The target is the acetolactate synthase II small subunit from Gammaproteobacteria: MRYQFEMTLRRAEGALVRVLGTTERRGFRPLTFEGAAGEDDDRWSLRMTVEGDRAASALQGQLAKLYDCLSVEVQPCR

The starting antibody Fv, with heavy (HC) and light (LC) chains each numbered sequentially: VH: QVQLVQSGAEVKKPGASVKVSCKAFGYTFTSYFIHWVRQAPGQGLEWVGWINPFFGSTNYAQKFQGRVTMTRDTSISTAYMELSRLRSDDTAVYYCARNNEGNRGLDIWGQGTMVTVSS VL: DIQMTQSPSSVSASVGDRVTIACRASESIEDFLNWYQQRPGKAPQLLIYAADNLESGVPSRFSGSGSGTDFTLTINSLQPEDFATYYCQQTYSSPWTFGGGTKLEIK

The two are predicted to dock like this:
Amino acid sequence: MRYQFEMTLRRAEGALVRVLGTTERRGFRPLTFEGAAGEDDDRWSLRMTVEGDRAASALQGQLAKLYDCLSVEVQPCR
Amino acid sequence: QVQLVQSGAEVKKPGASVKVSCKAFGYTFTSYFIHWVRQAPGQGLEWVGWINPFFGSTNYAQKFQGRVTMTRDTSISTAYMELSRLRSDDTAVYYCARNNEGNRGLDIWGQGTMVTVSS
Amino acid sequence: DIQMTQSPSSVSASVGDRVTIACRASESIEDFLNWYQQRPGKAPQLLIYAADNLESGVPSRFSGSGSGTDFTLTINSLQPEDFATYYCQQTYSSPWTFGGGTKLEIK
């Protein structure tokens, strides 16, 4: 199953790596990863596609608990 | 002050469409998801969907799929919800609400927009 | 979809009473459970997030507990302004679903 995660993160050192690390530790494989920061915003806006056999809600819950994570939502890929 | 201000009440006939606006003040509009929630008179809260204002992506509850469209205009910090092919059971107050950090719930709500569908 | 069942659908109580409202999820949602208060004619207001954390400005007479599938909202020493409808909501997985509500009425 493939899912698209969309997130807003605090712009902290290591935030992107912690997202990817959590994703892999939970048994999901990142397939795509894109993000941007605003000029005057201390935030990252991030979109990633992942593949895995586990429920996407399990990953969503773990990502939502990261200190860096301000919001996270998921939808199935088309 | 942080707030969401919605467009005014609407009266529509069955088969028509309605577009409700939701303007954000006092925070970075693109940093928070906007959820739409409706409430029929005397009834509970029903989730309609969300929009990510940064990417413009959306997710709709299945019962609204094909009838609802959520959009935004980042230049004026405004989200929109359009519901088409209206029927009498779409009569409800429609709220927009901001999803707080860490998915900690809908912390800021608009005042609501009453949509009445009657012949 | 994760179904949220609230009980009771209504409760009558007096000022000063302790009131407990229950919310059950159809599957585990860990602690991803919020509580909202809605006064008549008003938008809902967030009371509690992540099962047991009070939102800023919420009086300490409100408390939440639970994890997994069973959750409660407790109001200690009920005040006149607490007569409202209360909703639970899960944010574990989309679609985000609400309980049916509990109307708290003055006895």

Every structure and every effect on binding here is a computed prediction, not a measurement.

## Candidate 1: HC S31D and N52F

After HC S31D in CDR-H1 and N52F in CDR-H2, predicted binding moves sharply upward from the start. The aspartate trades serine's hydrogen bond to target D41 for a salt bridge with R43. The phenylalanine replaces a hydrogen bond to target E6 with packing against E6 and M7. Either could explain the gain, and we carry both forward as our reference.

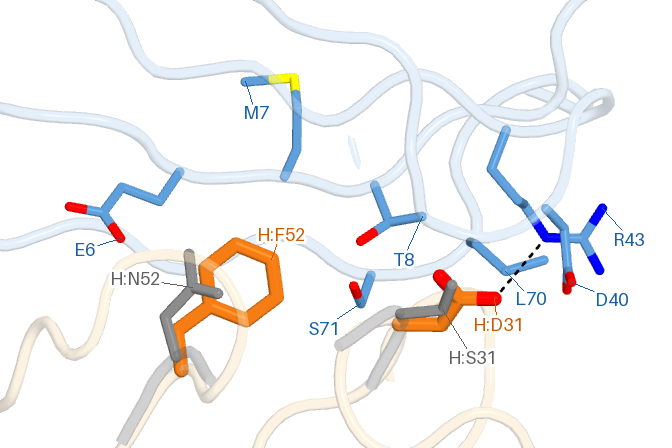
HC S31D and N52F near target E6, M7, T8 and R43, with old side chains gray, new ones orange and target residues blue. Each close-up shows one of several predicted models, with close polar atoms joined by dashes; the text goes by what most predictions agree on, which may be fewer bonds.

## Candidate 2: HC N103S

With HC N103S introduced in CDR-H3, predicted affinity rises. Serine keeps the hydrogen bond to the backbone of target V72, while its packing shifts from A64 to S71. A shorter polar side chain probably fits this strand more comfortably. This becomes the reference.

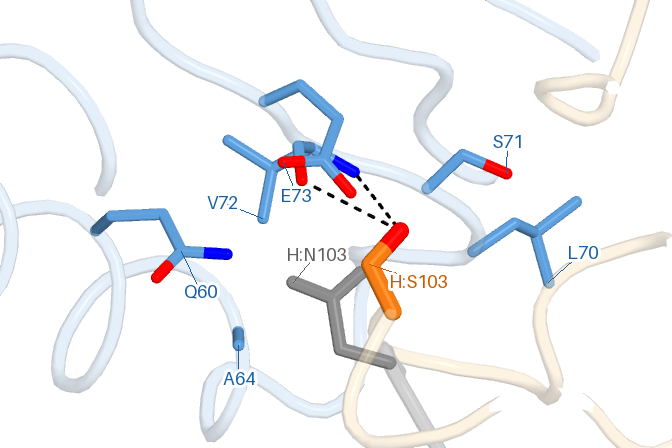
HC N103S beside target A64, S71 and V72.

## Candidate 3: HC S103F and R104G

The HC S103F and R104G variant is expected to lose considerable affinity. Phenylalanine cannot make serine's hydrogen bond to target V72 and lies against K65 instead. Glycine gives up arginine's glancing contact with the target helix and may loosen CDR-H3, but we cannot separate the two effects.

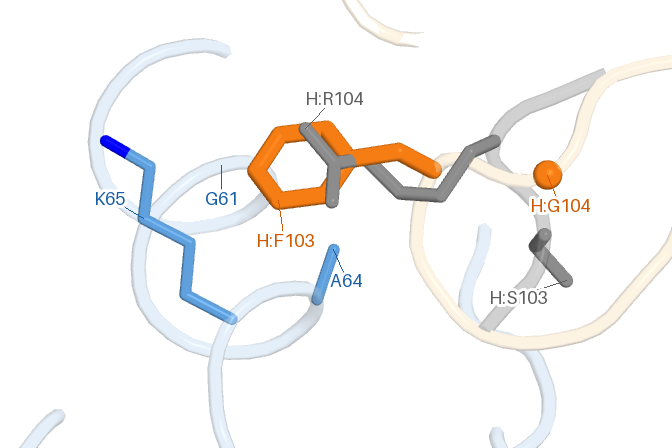
HC S103F and R104G near target G61, A64 and K65, with the old binder laid onto the new pose.

## Candidate 4: HC D31S

Now we put serine back with HC D31S, and the computed verdict is strongly detrimental. The salt bridge to target R43 disappears, along with backbone hydrogen bonds to T8 and S71, leaving a hydrogen bond to D41. This isolates the aspartate's value: its charge pairing probably anchors CDR-H1, despite the like charge of target D40 nearby.

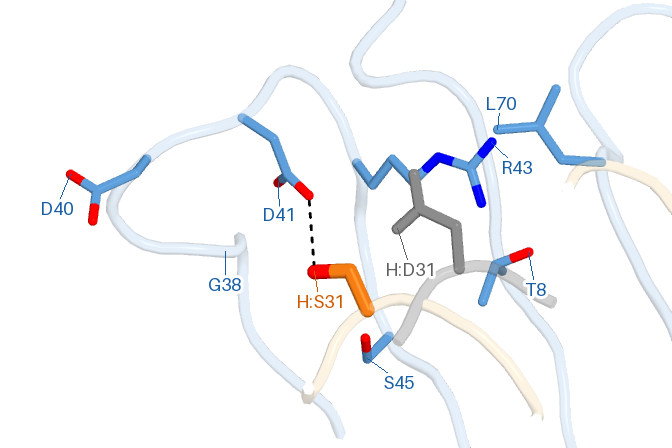
HC D31S among target T8, D40, D41 and R43.

## Candidate 5: HC W50N

Once HC W50N is made in CDR-H2, the modelled interaction is strengthened. Tryptophan rests against target E73 and Q75, whereas asparagine hydrogen-bonds to both, and HC S57 picks up bonds to Q75 too. These polar strand residues seem to prefer a bonding partner to a large ring. We take this as the reference.

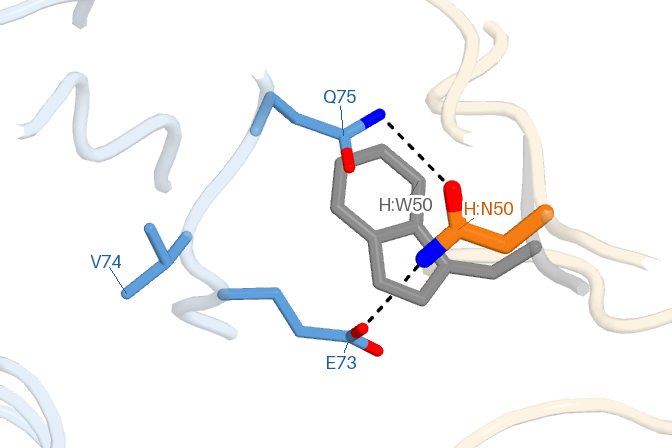
HC W50N facing target E73, V74 and Q75.

## Candidate 6: HC E101L

Per the model, binding after HC E101L in CDR-H3 moves downward. Leucine still leans on target L70, as glutamate does, but cannot form the salt bridge with R10. So the charge appears to supply something that packing alone does not.

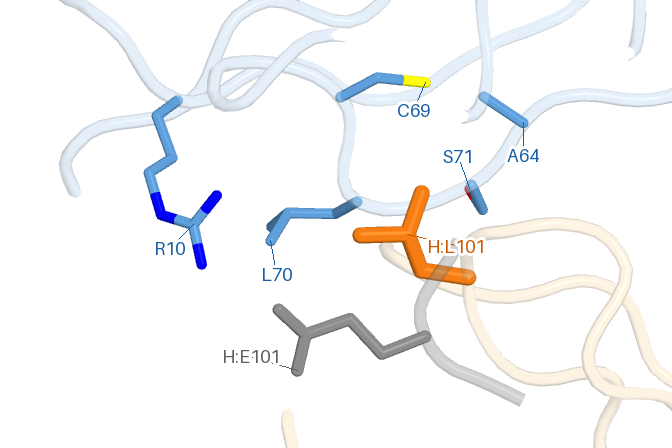
HC E101L near target R10 and L70.

## Candidate 7: HC F55Y and N99H

With HC F55Y in CDR-H2 and N99H in CDR-H3, predicted affinity falls steeply. In the reference, the phenylalanine covers target E6, S45, L46 and R47, and the asparagine hydrogen-bonds to E73. Both replacements are larger, but the variant cannot be placed reliably on the target, so the cause stays open.

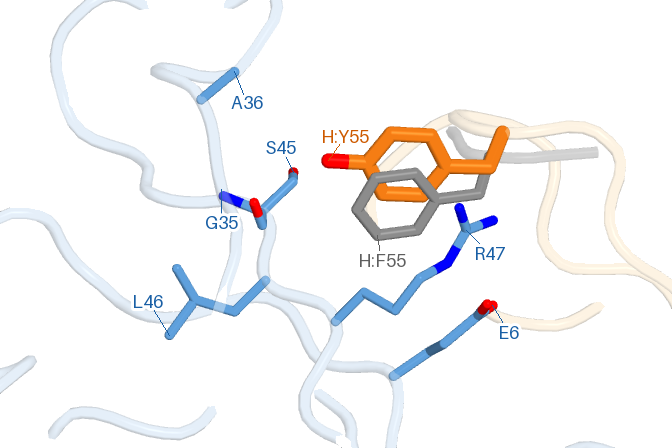
HC F55Y near target E6, S45, L46 and R47, with the variant laid onto the earlier design's pose.

## Candidate 8: HC H35K

The HC H35K variant, in CDR-H1, is predicted to lose a great deal of affinity. Histidine both hydrogen-bonds to target E73 and sits against it. Lysine offers a salt bridge instead, while HC N50 loses its bond to target Q75. Opposite charge, it seems, cannot make up for disturbing this polar cluster.

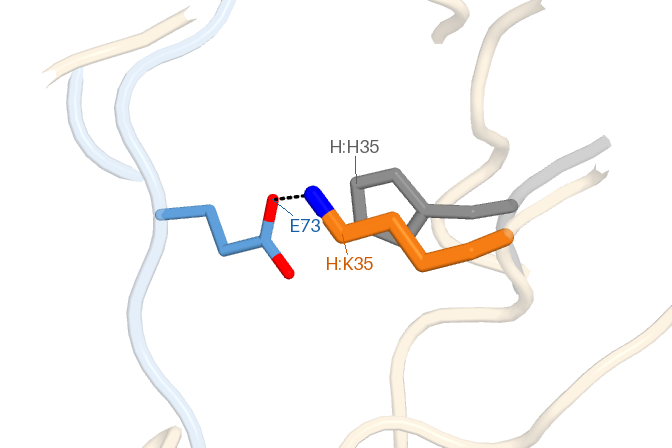
HC H35K beside target E73.

## Candidate 9: HC D31S and F33H

We pair HC D31S with F33H in CDR-H1, and the prediction is strongly unfavorable. Serine reduces the salt bridge with target R43 to a hydrogen bond. Histidine bonds to target E6 but lacks phenylalanine's contact with V72 and Q75. Since D31S is already costly alone, we cannot tell what the histidine adds.

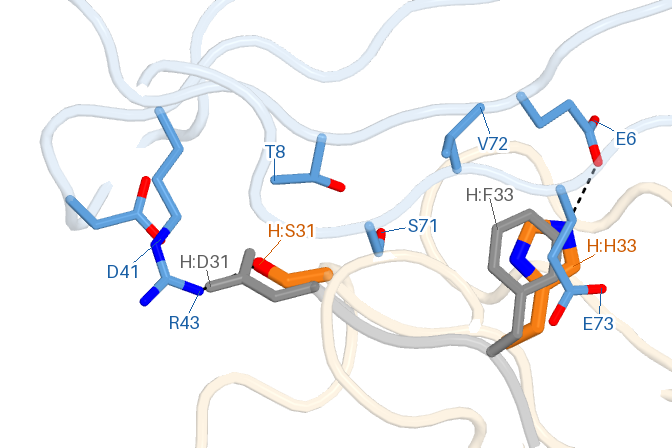
HC D31S and F33H near target E6, R43, V72 and E73.

## Candidate 10: HC H35F

Once HC H35F is made, the modelled interaction is badly undermined. The ring still touches target E73 but cannot hydrogen-bond to it, and HC N50 loses its bonds to target E73 and Q75. Together with the lysine result, this suggests that the position needs both histidine's compact shape and its polarity.

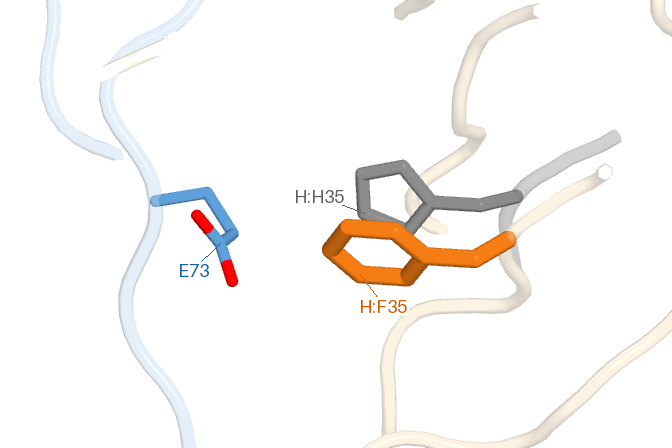
HC H35F beside target E73.

## Candidate 11: HC T58E

After HC T58E in CDR-H2, computed binding moves neither up nor down appreciably. Threonine and glutamate both only graze target Q75 and P76, so the new charge probably has little to act on. The reference stays.

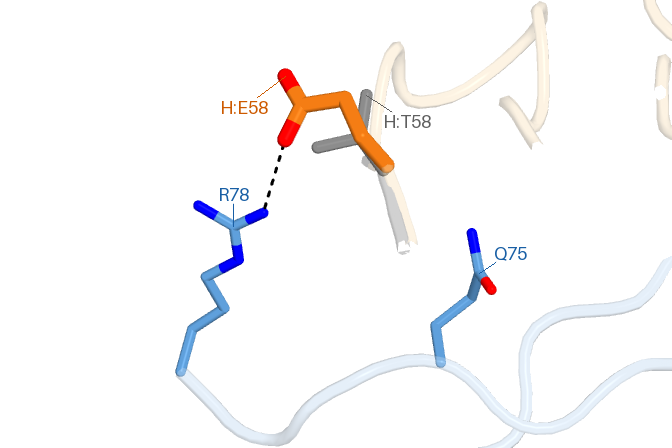
HC T58E near target Q75 and R78.

## Candidate 12: HC T58A

With HC T58A introduced, predicted affinity holds about steady. Alanine is just as peripheral, and the loss of the side-chain bond from HC S57 to target Q75 has no evident cost. We keep threonine.

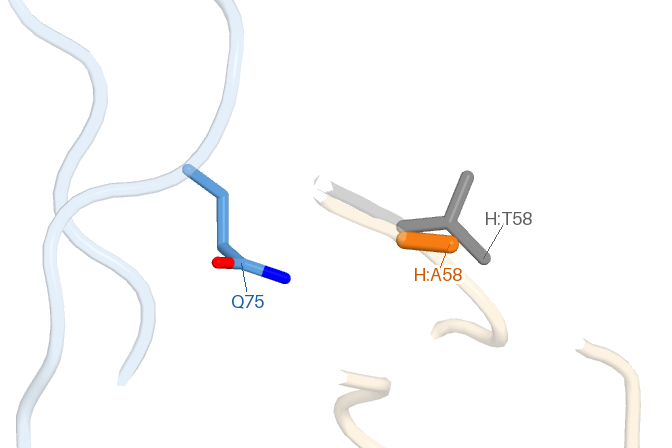
HC T58A near target Q75.

## Candidate 13: HC S57L

Next door, the HC S57L variant is expected to lose affinity heavily. The reference serine hydrogen-bonds to target E6 and Q75. Leucine removes the hydroxyl and adds nonpolar bulk, plausibly a poor match for those neighbors, though the modelled complex is too uncertain to show what happens.

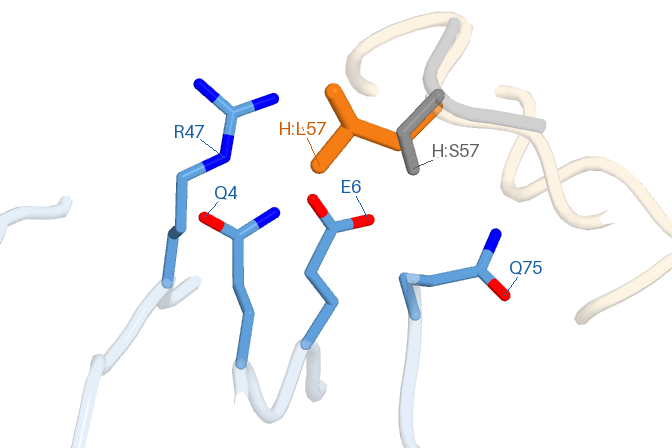
HC S57L near target E6, R47 and Q75, with the variant laid onto the earlier design's pose.

## Candidate 14: HC F52L and T58P

For HC F52L with T58P, the computed verdict is strongly detrimental. Leucine contacts target E6 and T8 rather than E6 and M7, while proline has no lasting contact. The bonds from HC N50 to target Q75 and from HC S57 to target E6 also go. The missing ring, a backbone constrained by proline, or both could be responsible.

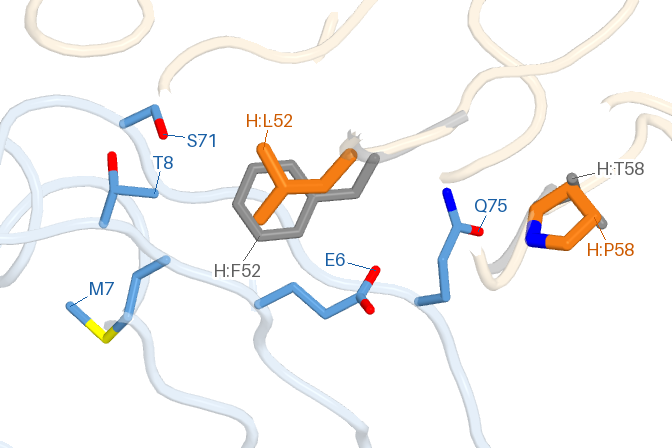
HC F52L and T58P near target E6, M7, T8 and Q75.

## Candidate 15: HC F33I

Once HC F33I is made, the predicted interaction weakens. Phenylalanine spreads across target E6, V72, E73 and Q75, whereas isoleucine meets only S71. HC H35 and N50 also lose their bonds to target E73 and Q75, respectively. The flat ring probably supports this cluster as well as covering the strands.

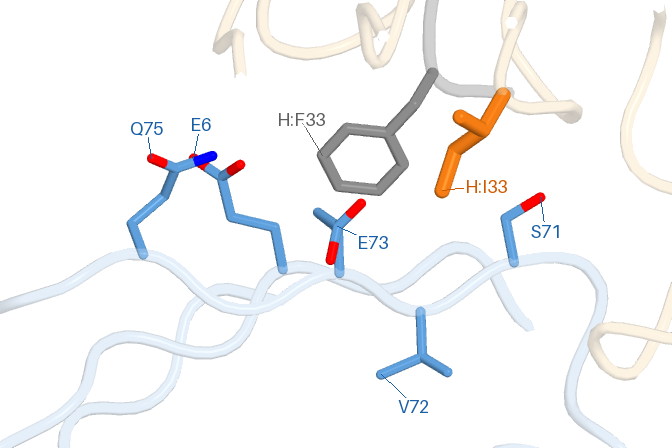
HC F33I among target E6, S71, V72, E73 and Q75.

## Candidate 16: LC F32S

Per the model, binding after LC F32S in CDR-L1 stays about level. Phenylalanine rests on S57 and G61 of the target helix, and serine makes no persistent contact. That packing apparently contributes little. The reference is unchanged.

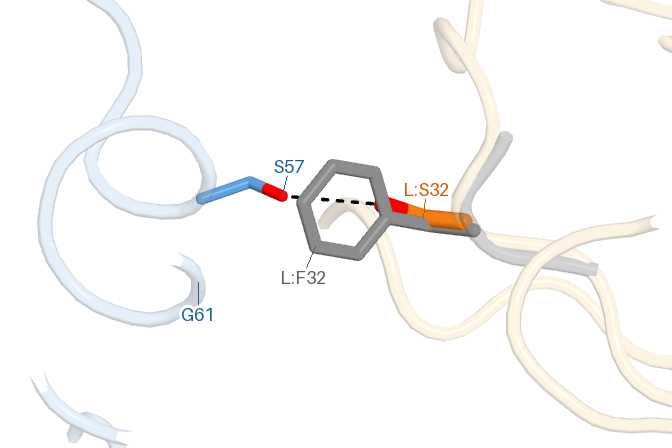
LC F32S opposite target S57 and G61.

## Candidate 17: HC Y32H and R104G

With HC Y32H in CDR-H1 and R104G in CDR-H3, predicted affinity drops sharply. Their direct contacts do not explain it: either ring only brushes target L70 and S71, and HC position 104 has no stable contact before or after. HC S103 does lose its bond to the backbone of target V72, which suggests an indirect effect on loop shape.

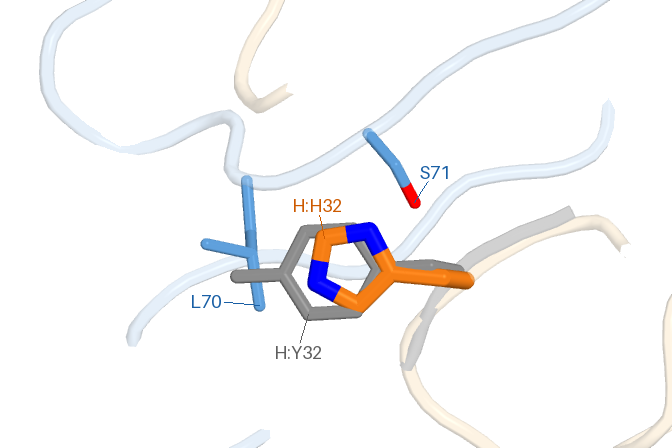
HC Y32H near target L70 and S71.

## What this target wants

Our best design overall is candidate 5, carrying HC S31D, W50N, N52F and N103S, and predicted to bind far better than the start: VH: QVQLVQSGAEVKKPGASVKVSCKAFGYTFTDYFIHWVRQAPGQGLEWVGNIFPFFGSTNYAQKFQGRVTMTRDTSISTAYMELSRLRSDDTAVYYCARNNEGSRGLDIWGQGTMVTVSS VL: DIQMTQSPSSVSASVGDRVTIACRASESIEDFLNWYQQRPGKAPQLLIYAADNLESGVPSRFSGSGSGTDFTLTINSLQPEDFATYYCQQTYSSPWTFGGGTKLEIK

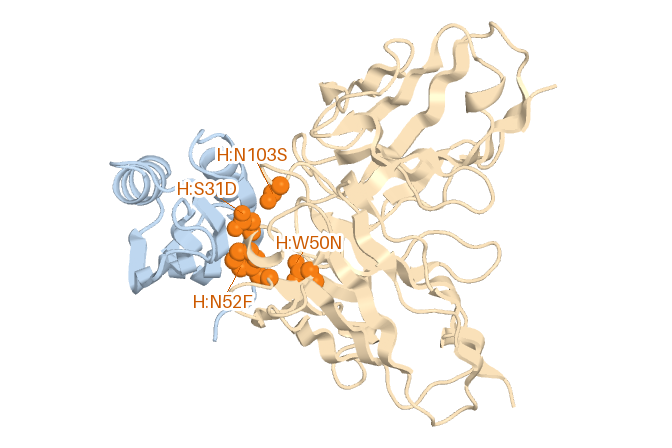
The final complex, with the target pale blue, the binder pale orange and side chains that differ from the start as orange spheres.

The predictions favor an interface carried by the HC loops on the target's strands. They favor acidic side chains at HC 31 and 101, paired with target R43 and R10. Around target E73 and Q75 they prefer compact hydrogen-bonding residues, HC H35, N50 and S57, and against the backbone of target V72, a serine at HC 103.

Aromatic packing is favored at HC 33. The phenylalanines at HC 52, 54 and 55 also lie against the target, though none is tested alone. HC 58 tolerates alanine or glutamate, and LC 32 tolerates serine.

The predictions argue against removing either salt bridge, putting bulky nonpolar residues at the polar sites, or trading HC H35 for lysine merely to gain a charge pair. Glycine at HC 104 and proline at HC 58 also call for caution, although each is seen only alongside another substitution.